User: What surface does this 88-residue minibinder cover on its target, a putative PemK from Actinomycetes?

Target: MIRGAVYRVDLGEARRGHEQRSRRYGLVLSPTDMAWSVATIVPTSTRAQPAVFRPEIELGGVPTRFLVDQLRSIDVRFLHGEPAYFLHREEFEEVEVAVSRYLGL

Starting binder: SLPERLSAELRSIMEQMEEEVKDDPVKGKRVSNALEAAETASPKEVVEIVRFIISVFGPNIGELSERFQELYQELIRVKERLEAALAQ

Here is the predicted structure of the unmutated complex.
Amino acid sequence: MIRGAVYRVDLGEARRGHEQRSRRYGLVLSPTDMAWSVATIVPTSTRAQPAVFRPEIELGGVPTRFLVDQLRSIDVRFLHGEPAYFLHREEFEEVEVAVSRYLGL
Amino acid sequence: SLPERLSAELRSIMEQMEEEVKDDPVKGKRVSNALEAAETASPKEVVEIVRFIISVFGPNIGELSERFQELYQELIRVKERLEAALAQ
């Protein structure tokens, strides 16, 4: 598991009638230099409403919002397979700044 | 150590692969971003990065240059050696 990589993640289904099972992605922010069973991620969405705390970055050419306001910790077993994307250093820094500002750090 | 030497070898192979696809803005960026992540990666993380490279290029490997295909096969072979070293 790699800090700054975007993984496929199972976040579960929350609502009937409006949503279907869909591939979800999460950017890993937690340290990876320890044997940890939990990862802290920023979920992504191509459909979420824009906000100043939701940086927009292209993943594979598709504009994608990083939902800093939905930051969460999950069991690493919910991160499926190899990384789907890597952010460029400047792109990852943009998300880090947004997280810091959102949390008041 | 053997895992760290194999990791360095994998990074070198990926650098040569990047050179072969640098004129493709989508594929070149994906390899370049992966190599940037590999600069500070542990041997276990390098395996994950190599799996990403395999997933990106595997479906269409025959469309790439002969040299890229040779590098791709060597990448797989060295990755398997690293996985074996990490499993002991």

Model: It covers the target's Ala84–Leu87 strand, the flanking residues from Glu82 to Glu91, and the N-terminus, using its second and third helices. All structures and binding outcomes here are computed, not measured.

User: True or false: with Arg30Lys, Ile49Ala and Phe52Val, the binder is predicted to bind less well than the starting design, our initial reference.

Model: True, far less well, with no reliable pose. In the reference, the binder's Ile49 and Phe52 rest against target Phe86, also reaching target Ile2 and Ala84 respectively, while binder Arg30 hydrogen-bonds to that alanine's backbone. Smaller side chains probably hollow out this hydrophobic cluster, although no substitution is tested alone.

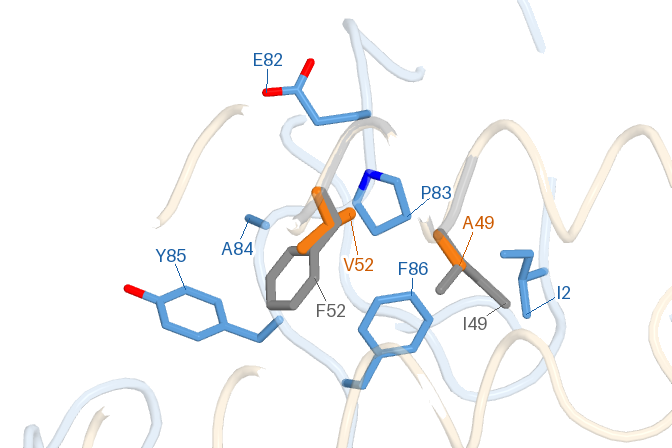
Phe52Val and Ile49Ala overlaid on the reference pose near target Ile2, Ala84 and Phe86, with old side chains gray, new ones orange and target residues blue. In every panel, a dashed line is a polar contact in that particular model; the discussion ignores those that don't recur across predictions.

User: Is predicted binding gained or reduced with Glu36Arg and Glu48Lys?

Model: Greatly reduced. Binder Glu36 forms a salt bridge with target Arg89 and hydrogen-bonds to its backbone; binder Glu48 hydrogen-bonds to target Tyr7 and the Met1 backbone. The candidate has no convincing placement, plausibly because positive charges now face an arginine and the N-terminus.

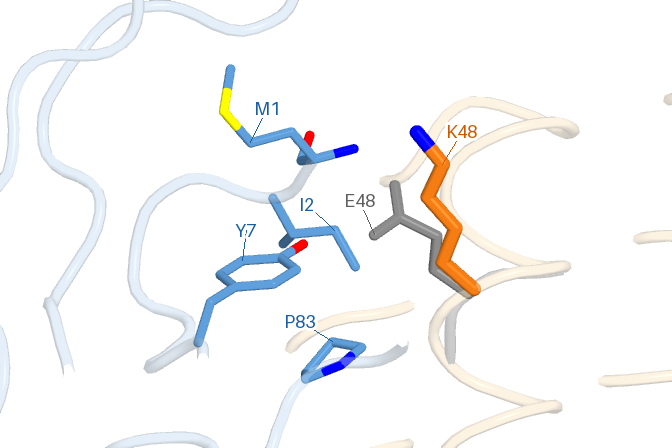
Glu48Lys superimposed on the reference pose beside target Met1, Ile2 and Tyr7.

User: Is modelled binding enhanced by Lys29Tyr with Ile49Gln?

Model: No, sharply diminished, and the pose is uncertain. Tyrosine cannot reproduce binder Lys29's salt bridge to target Glu91, and glutamine brings a polar amide to the greasy target pair Ile2 and Phe86. Either could be responsible.

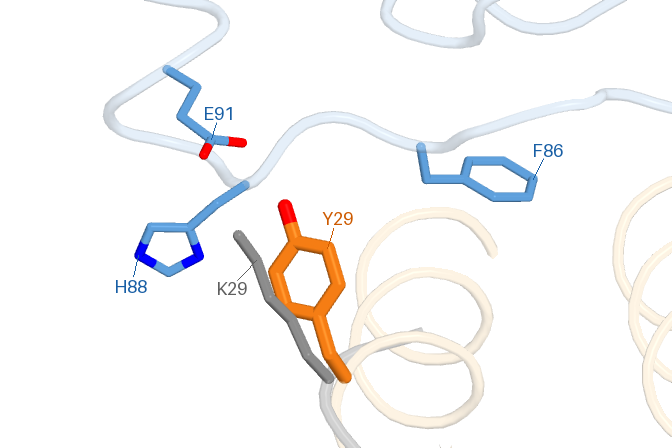
Lys29Tyr laid onto the reference pose near target Phe86, His88 and Glu91.

User: Would Ala8Glu and Gln73Glu likely compromise the binder's hold?

Model: Unlikely; the predicted hold stays about the same. These positions, on the binder's first and fourth helices, make no lasting target contact before or after, which probably explains the tolerance. Binder Phe52 picks up target Pro83 without evident benefit, and the reference stands.

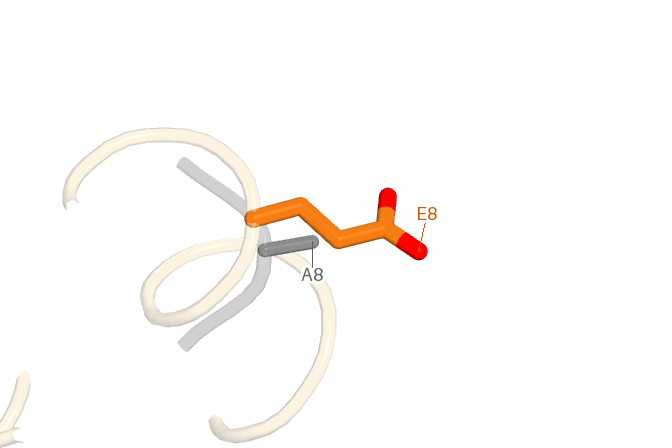
Ala8Glu, with no target residue near enough to draw.

User: Would Glu36Ile and Glu39Asn make predicted binding worse or better?

Model: Much worse. Both binder glutamates pair with target Arg89 in the reference, and neither replacement is charged. Leaving that arginine without an acidic partner may be why no dependable complex emerges.

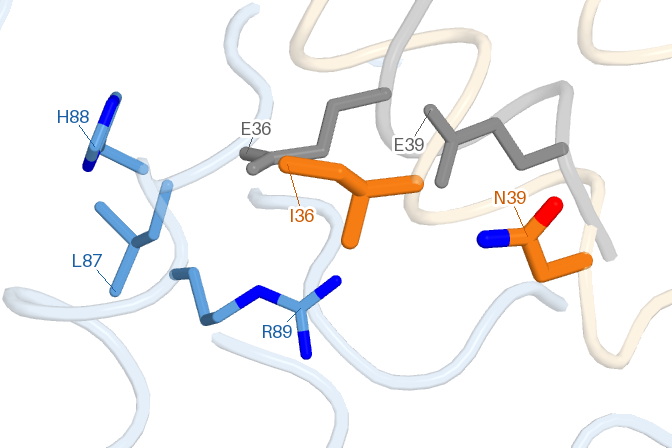
Glu36Ile and Glu39Asn beside target His88 and Arg89.

User: Do Glu36Phe and Glu45Ile weaken or strengthen the modelled grip?

Model: They weaken it severely, leaving the binder's position unresolved. Binder Glu45 lies against target Ile2 and hydrogen-bonds to target Thr32. Isoleucine could offer packing but not that bond, and phenylalanine likewise lacks Glu36's means of bonding to target Arg89.

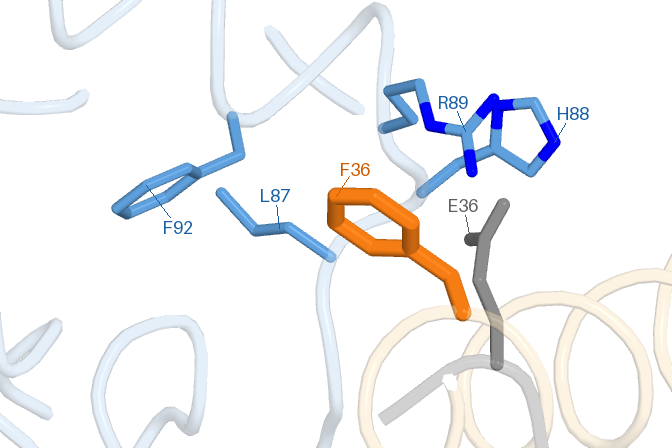
Glu36Phe near target Leu87, His88 and Arg89.

User: True or false: with Asn33Thr and Ala37Glu, predicted binding falls below the reference.

Model: True, far below, without a trustworthy pose. Binder Asn33 hydrogen-bonds to the target's Phe86 backbone and touches that residue and His88. Binder Ala37 also sits against target Phe86, where a longer, charged glutamate may fit poorly, though the two effects cannot be separated.

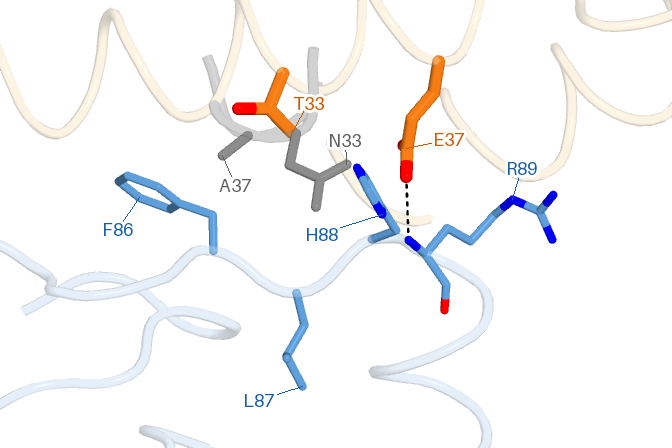
Asn33Thr and Ala37Glu next to target Phe86 and His88.

User: Do Glu48Ser and Glu83Arg bring a gain or a reduction in computed binding?

Model: A large reduction. Binder position 83 has no persistent target contact, so suspicion falls on position 48. Serine is probably too short to reach target Met1, Ile2 and Tyr7 as glutamate does, but there is no secure pose to confirm this.

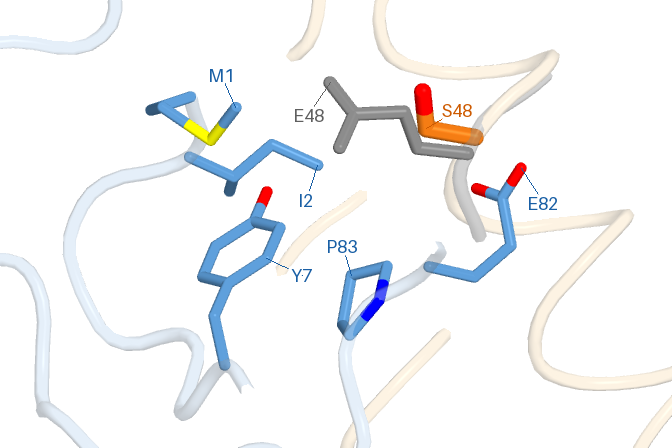
Glu48Ser facing target Met1, Ile2 and Tyr7.

User: Does the candidate with Ile49Met and Phe52Tyr enhance predicted binding?

Model: No, it is strongly diminished, with no clear docking arrangement. These conservative substitutions alter both of the binder's large hydrophobic contacts with target Phe86. Methionine loses isoleucine's branching and tyrosine adds a hydroxyl, so the cluster may need a precise shape.

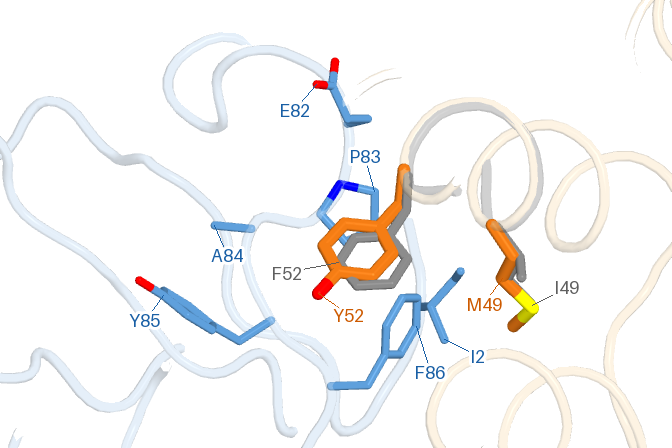
Phe52Tyr and Ile49Met overlaid on the reference pose near target Ile2, Ala84 and Phe86.

User: Are Ala34Trp, Glu36Tyr and Ser55Tyr likely to compromise the hold?

Model: Yes, the predicted hold suffers heavily and no firm pose remains. Binder Ala34 abuts target Phe86, and binder Ser55 abuts target Glu82. Large rings could crowd both spots, while tyrosine at 36 gives up the charge pairing with target Arg89.

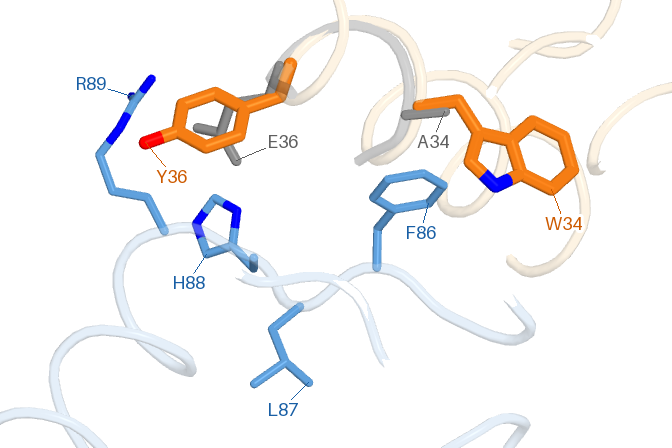
Glu36Tyr and Ala34Trp placed on the reference pose beside target Phe86 and Arg89.

User: Would the binder be expected to do worse or better with Lys29Leu, Ala34Thr and Glu39Ile?

Model: Far worse, and it cannot be placed reliably. The reference's salt bridges from Lys29 to target Glu91 and from Glu39 to target Arg89 become impossible. Threonine also adds a branch beside target Phe86. Any of these might contribute.

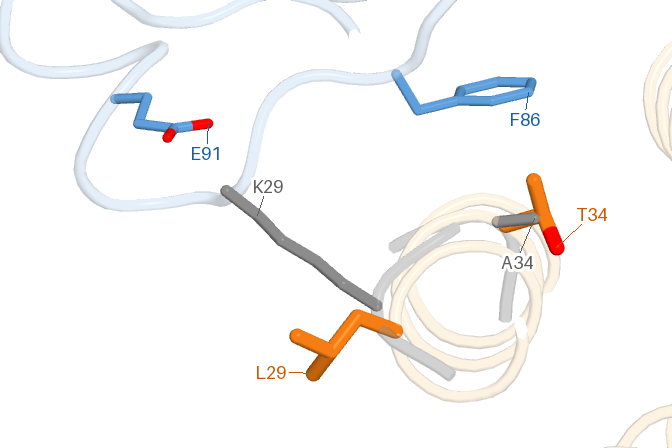
Lys29Leu and Ala34Thr superimposed on the reference pose near target Phe86 and Glu91.

User: Is the predicted grip weaker or stronger with Pro25Arg and Val26Leu?

Model: Much stronger. Neither original residue, on the binder's second helix, steadily touches the target. Now Arg25 forms a salt bridge with target Glu58, and Leu26 grazes target Gly60 and Gly61. Binder Arg30 and Phe52 gain packing on target Tyr85 and Pro83 respectively, while binder Glu39 loses its bridge to target Arg89. Extending the interface with a complementary charge plausibly helps, though the credit belongs to the pair. This candidate becomes the reference.

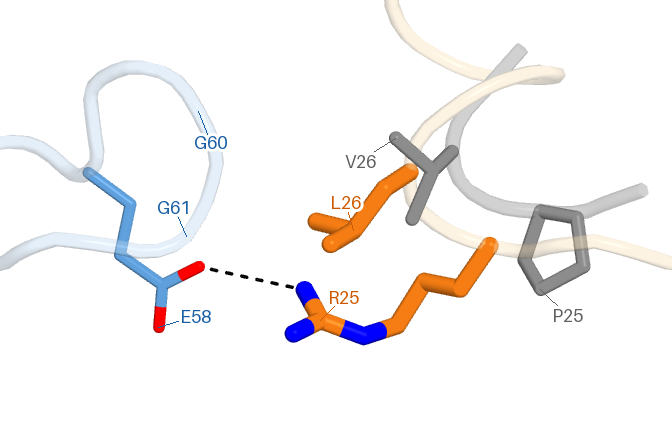
Val26Leu and Pro25Arg beside target Glu58, Gly60 and Gly61.

User: True or false: Glu36Asp and Ser55Phe leave predicted binding poorer than this reference.

Model: True, much poorer, with an indeterminate pose. Aspartate keeps the charge but may fall short of the target's Arg89 backbone, which binder Glu36 hydrogen-bonds. Phenylalanine adds bulk and removes the hydroxyl with which binder Ser55 now bonds to target Glu82.

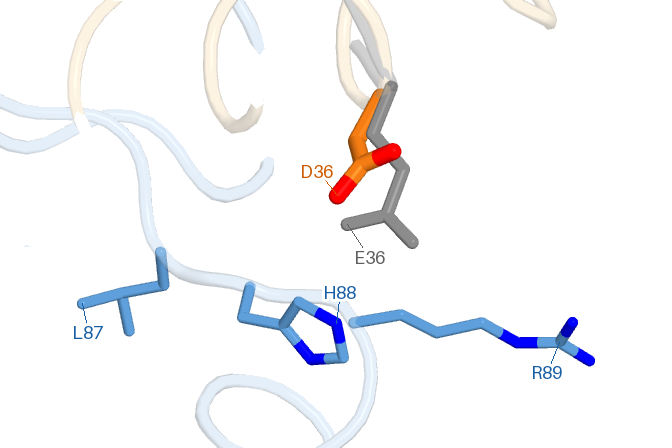
Glu36Asp laid onto the reference pose near target His88 and Arg89.

User: Is modelled binding gained or reduced with Glu45Met, Glu48Ser and Ser55Gly?

Model: Substantially reduced, and no credible complex results. These third-helix binder residues hydrogen-bond to the target: Glu45 to Thr32, Glu48 to Met1 and Tyr7, and Ser55 to Glu82. The replacements probably lack the necessary polar groups or reach, and glycine may also loosen the helix.

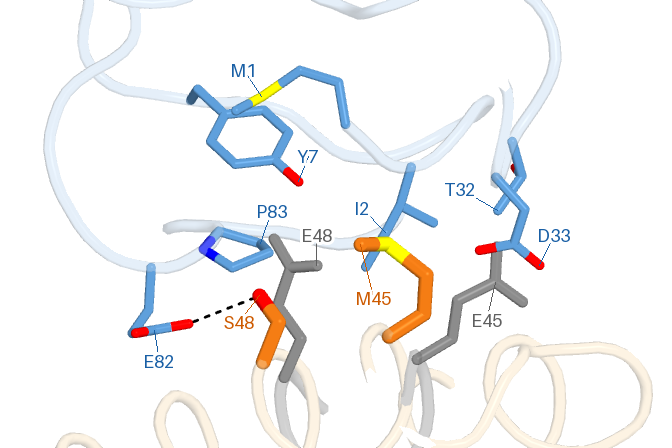
Glu48Ser and Glu45Met near target Met1, Ile2, Tyr7 and Thr32.

User: Do Glu45Gln and Arg51Gln enhance computed binding?

Model: Yes, it is enhanced. Binder Gln45 keeps glutamate's packing on target Ile2 and its hydrogen bond to target Thr32, and adds one to the target's Met1 backbone. An amide of the same length can both donate and accept, which may suit this spot. Binder Gln51 settles against target Glu82, which arginine only brushes. Both substitutions enter the reference, their separate contributions unknown.

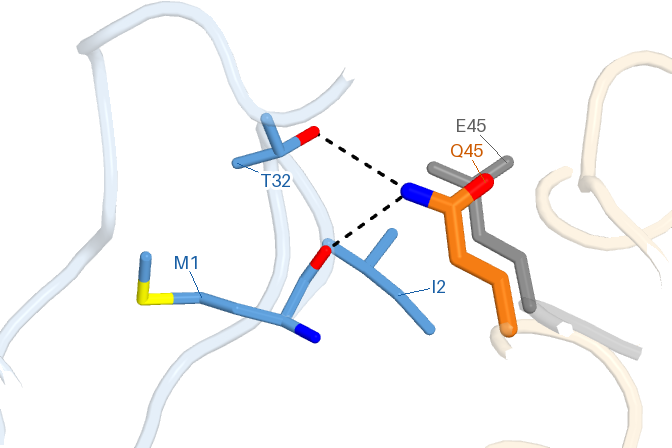
Glu45Gln alongside target Met1, Ile2 and Thr32.

User: Would Glu48Ile and Phe52Trp likely compromise the hold?

Model: Yes, badly, according to the prediction, which settles on no pose. Isoleucine cannot make binder Glu48's hydrogen bonds to target Met1 and Tyr7. Tryptophan may overfill the space that binder Phe52 occupies against target Ala84 and Phe86.

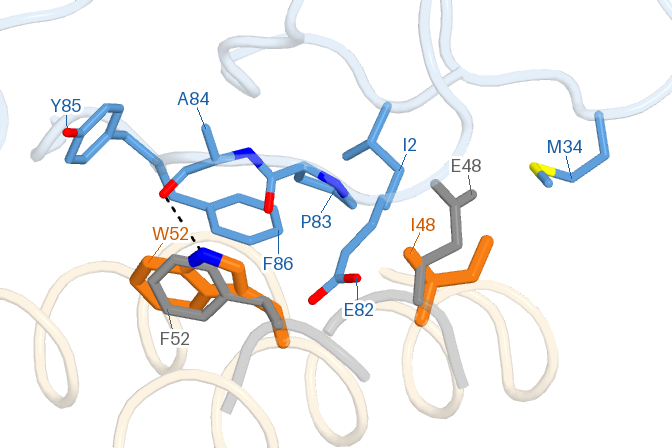
Phe52Trp and Glu48Ile near target Ile2, Ala84 and Phe86.

User: Would Lys29Tyr with Gln45Phe make modelled binding worse or better?

Model: Considerably worse, with the binding geometry in doubt. Tyrosine again forfeits the salt bridge to target Glu91, and phenylalanine cannot hydrogen-bond to target Met1 or Thr32. Aromatic bulk seems a poor exchange for these polar links.

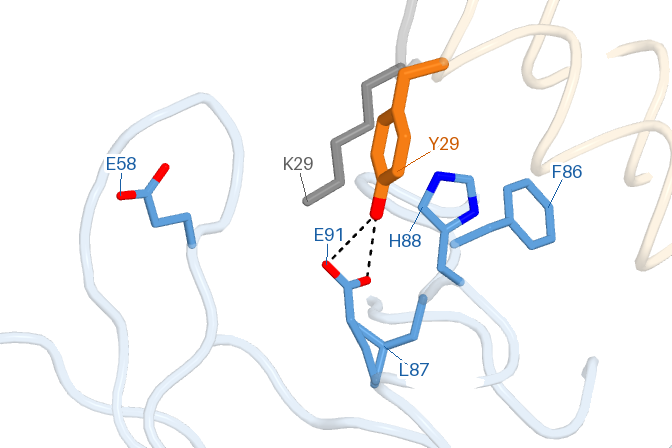
Lys29Tyr near target Glu58, His88 and Glu91.

User: Do Asn33Ala, Gln51Arg and Val56Lys weaken or strengthen the predicted grip?

Model: They strengthen it. Binder Ala33 gives up asparagine's hydrogen bond to the target's Phe86 backbone but still nestles against Phe86 and His88, so that bond appears dispensable. The restored binder Arg51 keeps glutamine's contact with target Glu82. Binder Lys56 hydrogen-bonds to the target's Ala84 backbone, where valine has no steady contact.

Elsewhere, binder Lys29 gains a hydrogen bond to the target's Glu58 backbone and packing on target His88, and binder Ser32 hydrogen-bonds to that histidine. Binder Glu36 stops packing against target Arg89. The smaller alanine may let its neighbours approach, but no substitution is isolated. All three are carried forward.

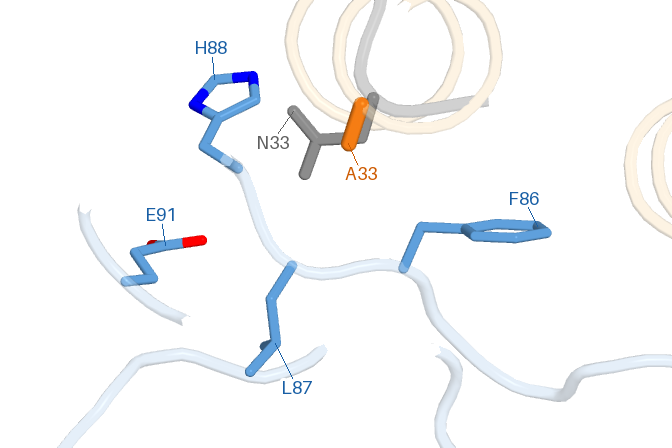
Asn33Ala beside target Phe86 and His88.

User: Which design comes out best overall?

Model: This last candidate, predicted to bind far better than the start, with a confidently modelled interface. It carries Pro25Arg, Val26Leu, Asn33Ala, Glu45Gln and Val56Lys.

Final binder: SLPERLSAELRSIMEQMEEEVKDDRLKGKRVSAALEAAETASPKQVVEIVRFIISKFGPNIGELSERFQELYQELIRVKERLEAALAQ

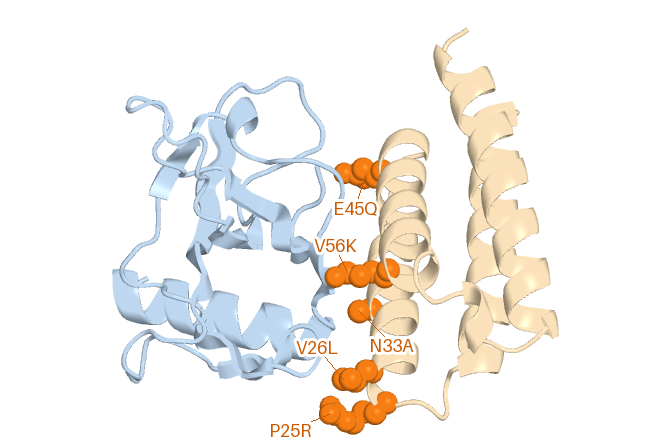
The final complex, with the target pale blue, the binder pale orange and side chains that differ from the start as orange spheres.

User: What does this target want from a binder?

Model: The predictions favor a closely fitted hydrophobic centre on target Phe86, made from binder Ile49, Phe52 and alanines at 33, 34 and 37. Around it they favor long polar side chains on the binder: Arg25 and Lys29 for target Glu58 and Glu91, Glu36 and Glu39 for target Arg89, Gln45 and Glu48 for the target's N-terminus, and Lys56 for its Ala84 backbone. Small, polar Ser55 suits target Glu82, which accepts arginine or glutamine at binder position 51.

They disfavor reshaping Ile49 and Phe52, enlarging Ala34, Ala37 or Ser55, and shortening the polar contacts at 36 and 48 or reversing their charge. Hydrophobic replacements along the polar rim also fare poorly. Because every candidate combines substitutions, these preferences are inferences from groups of changes.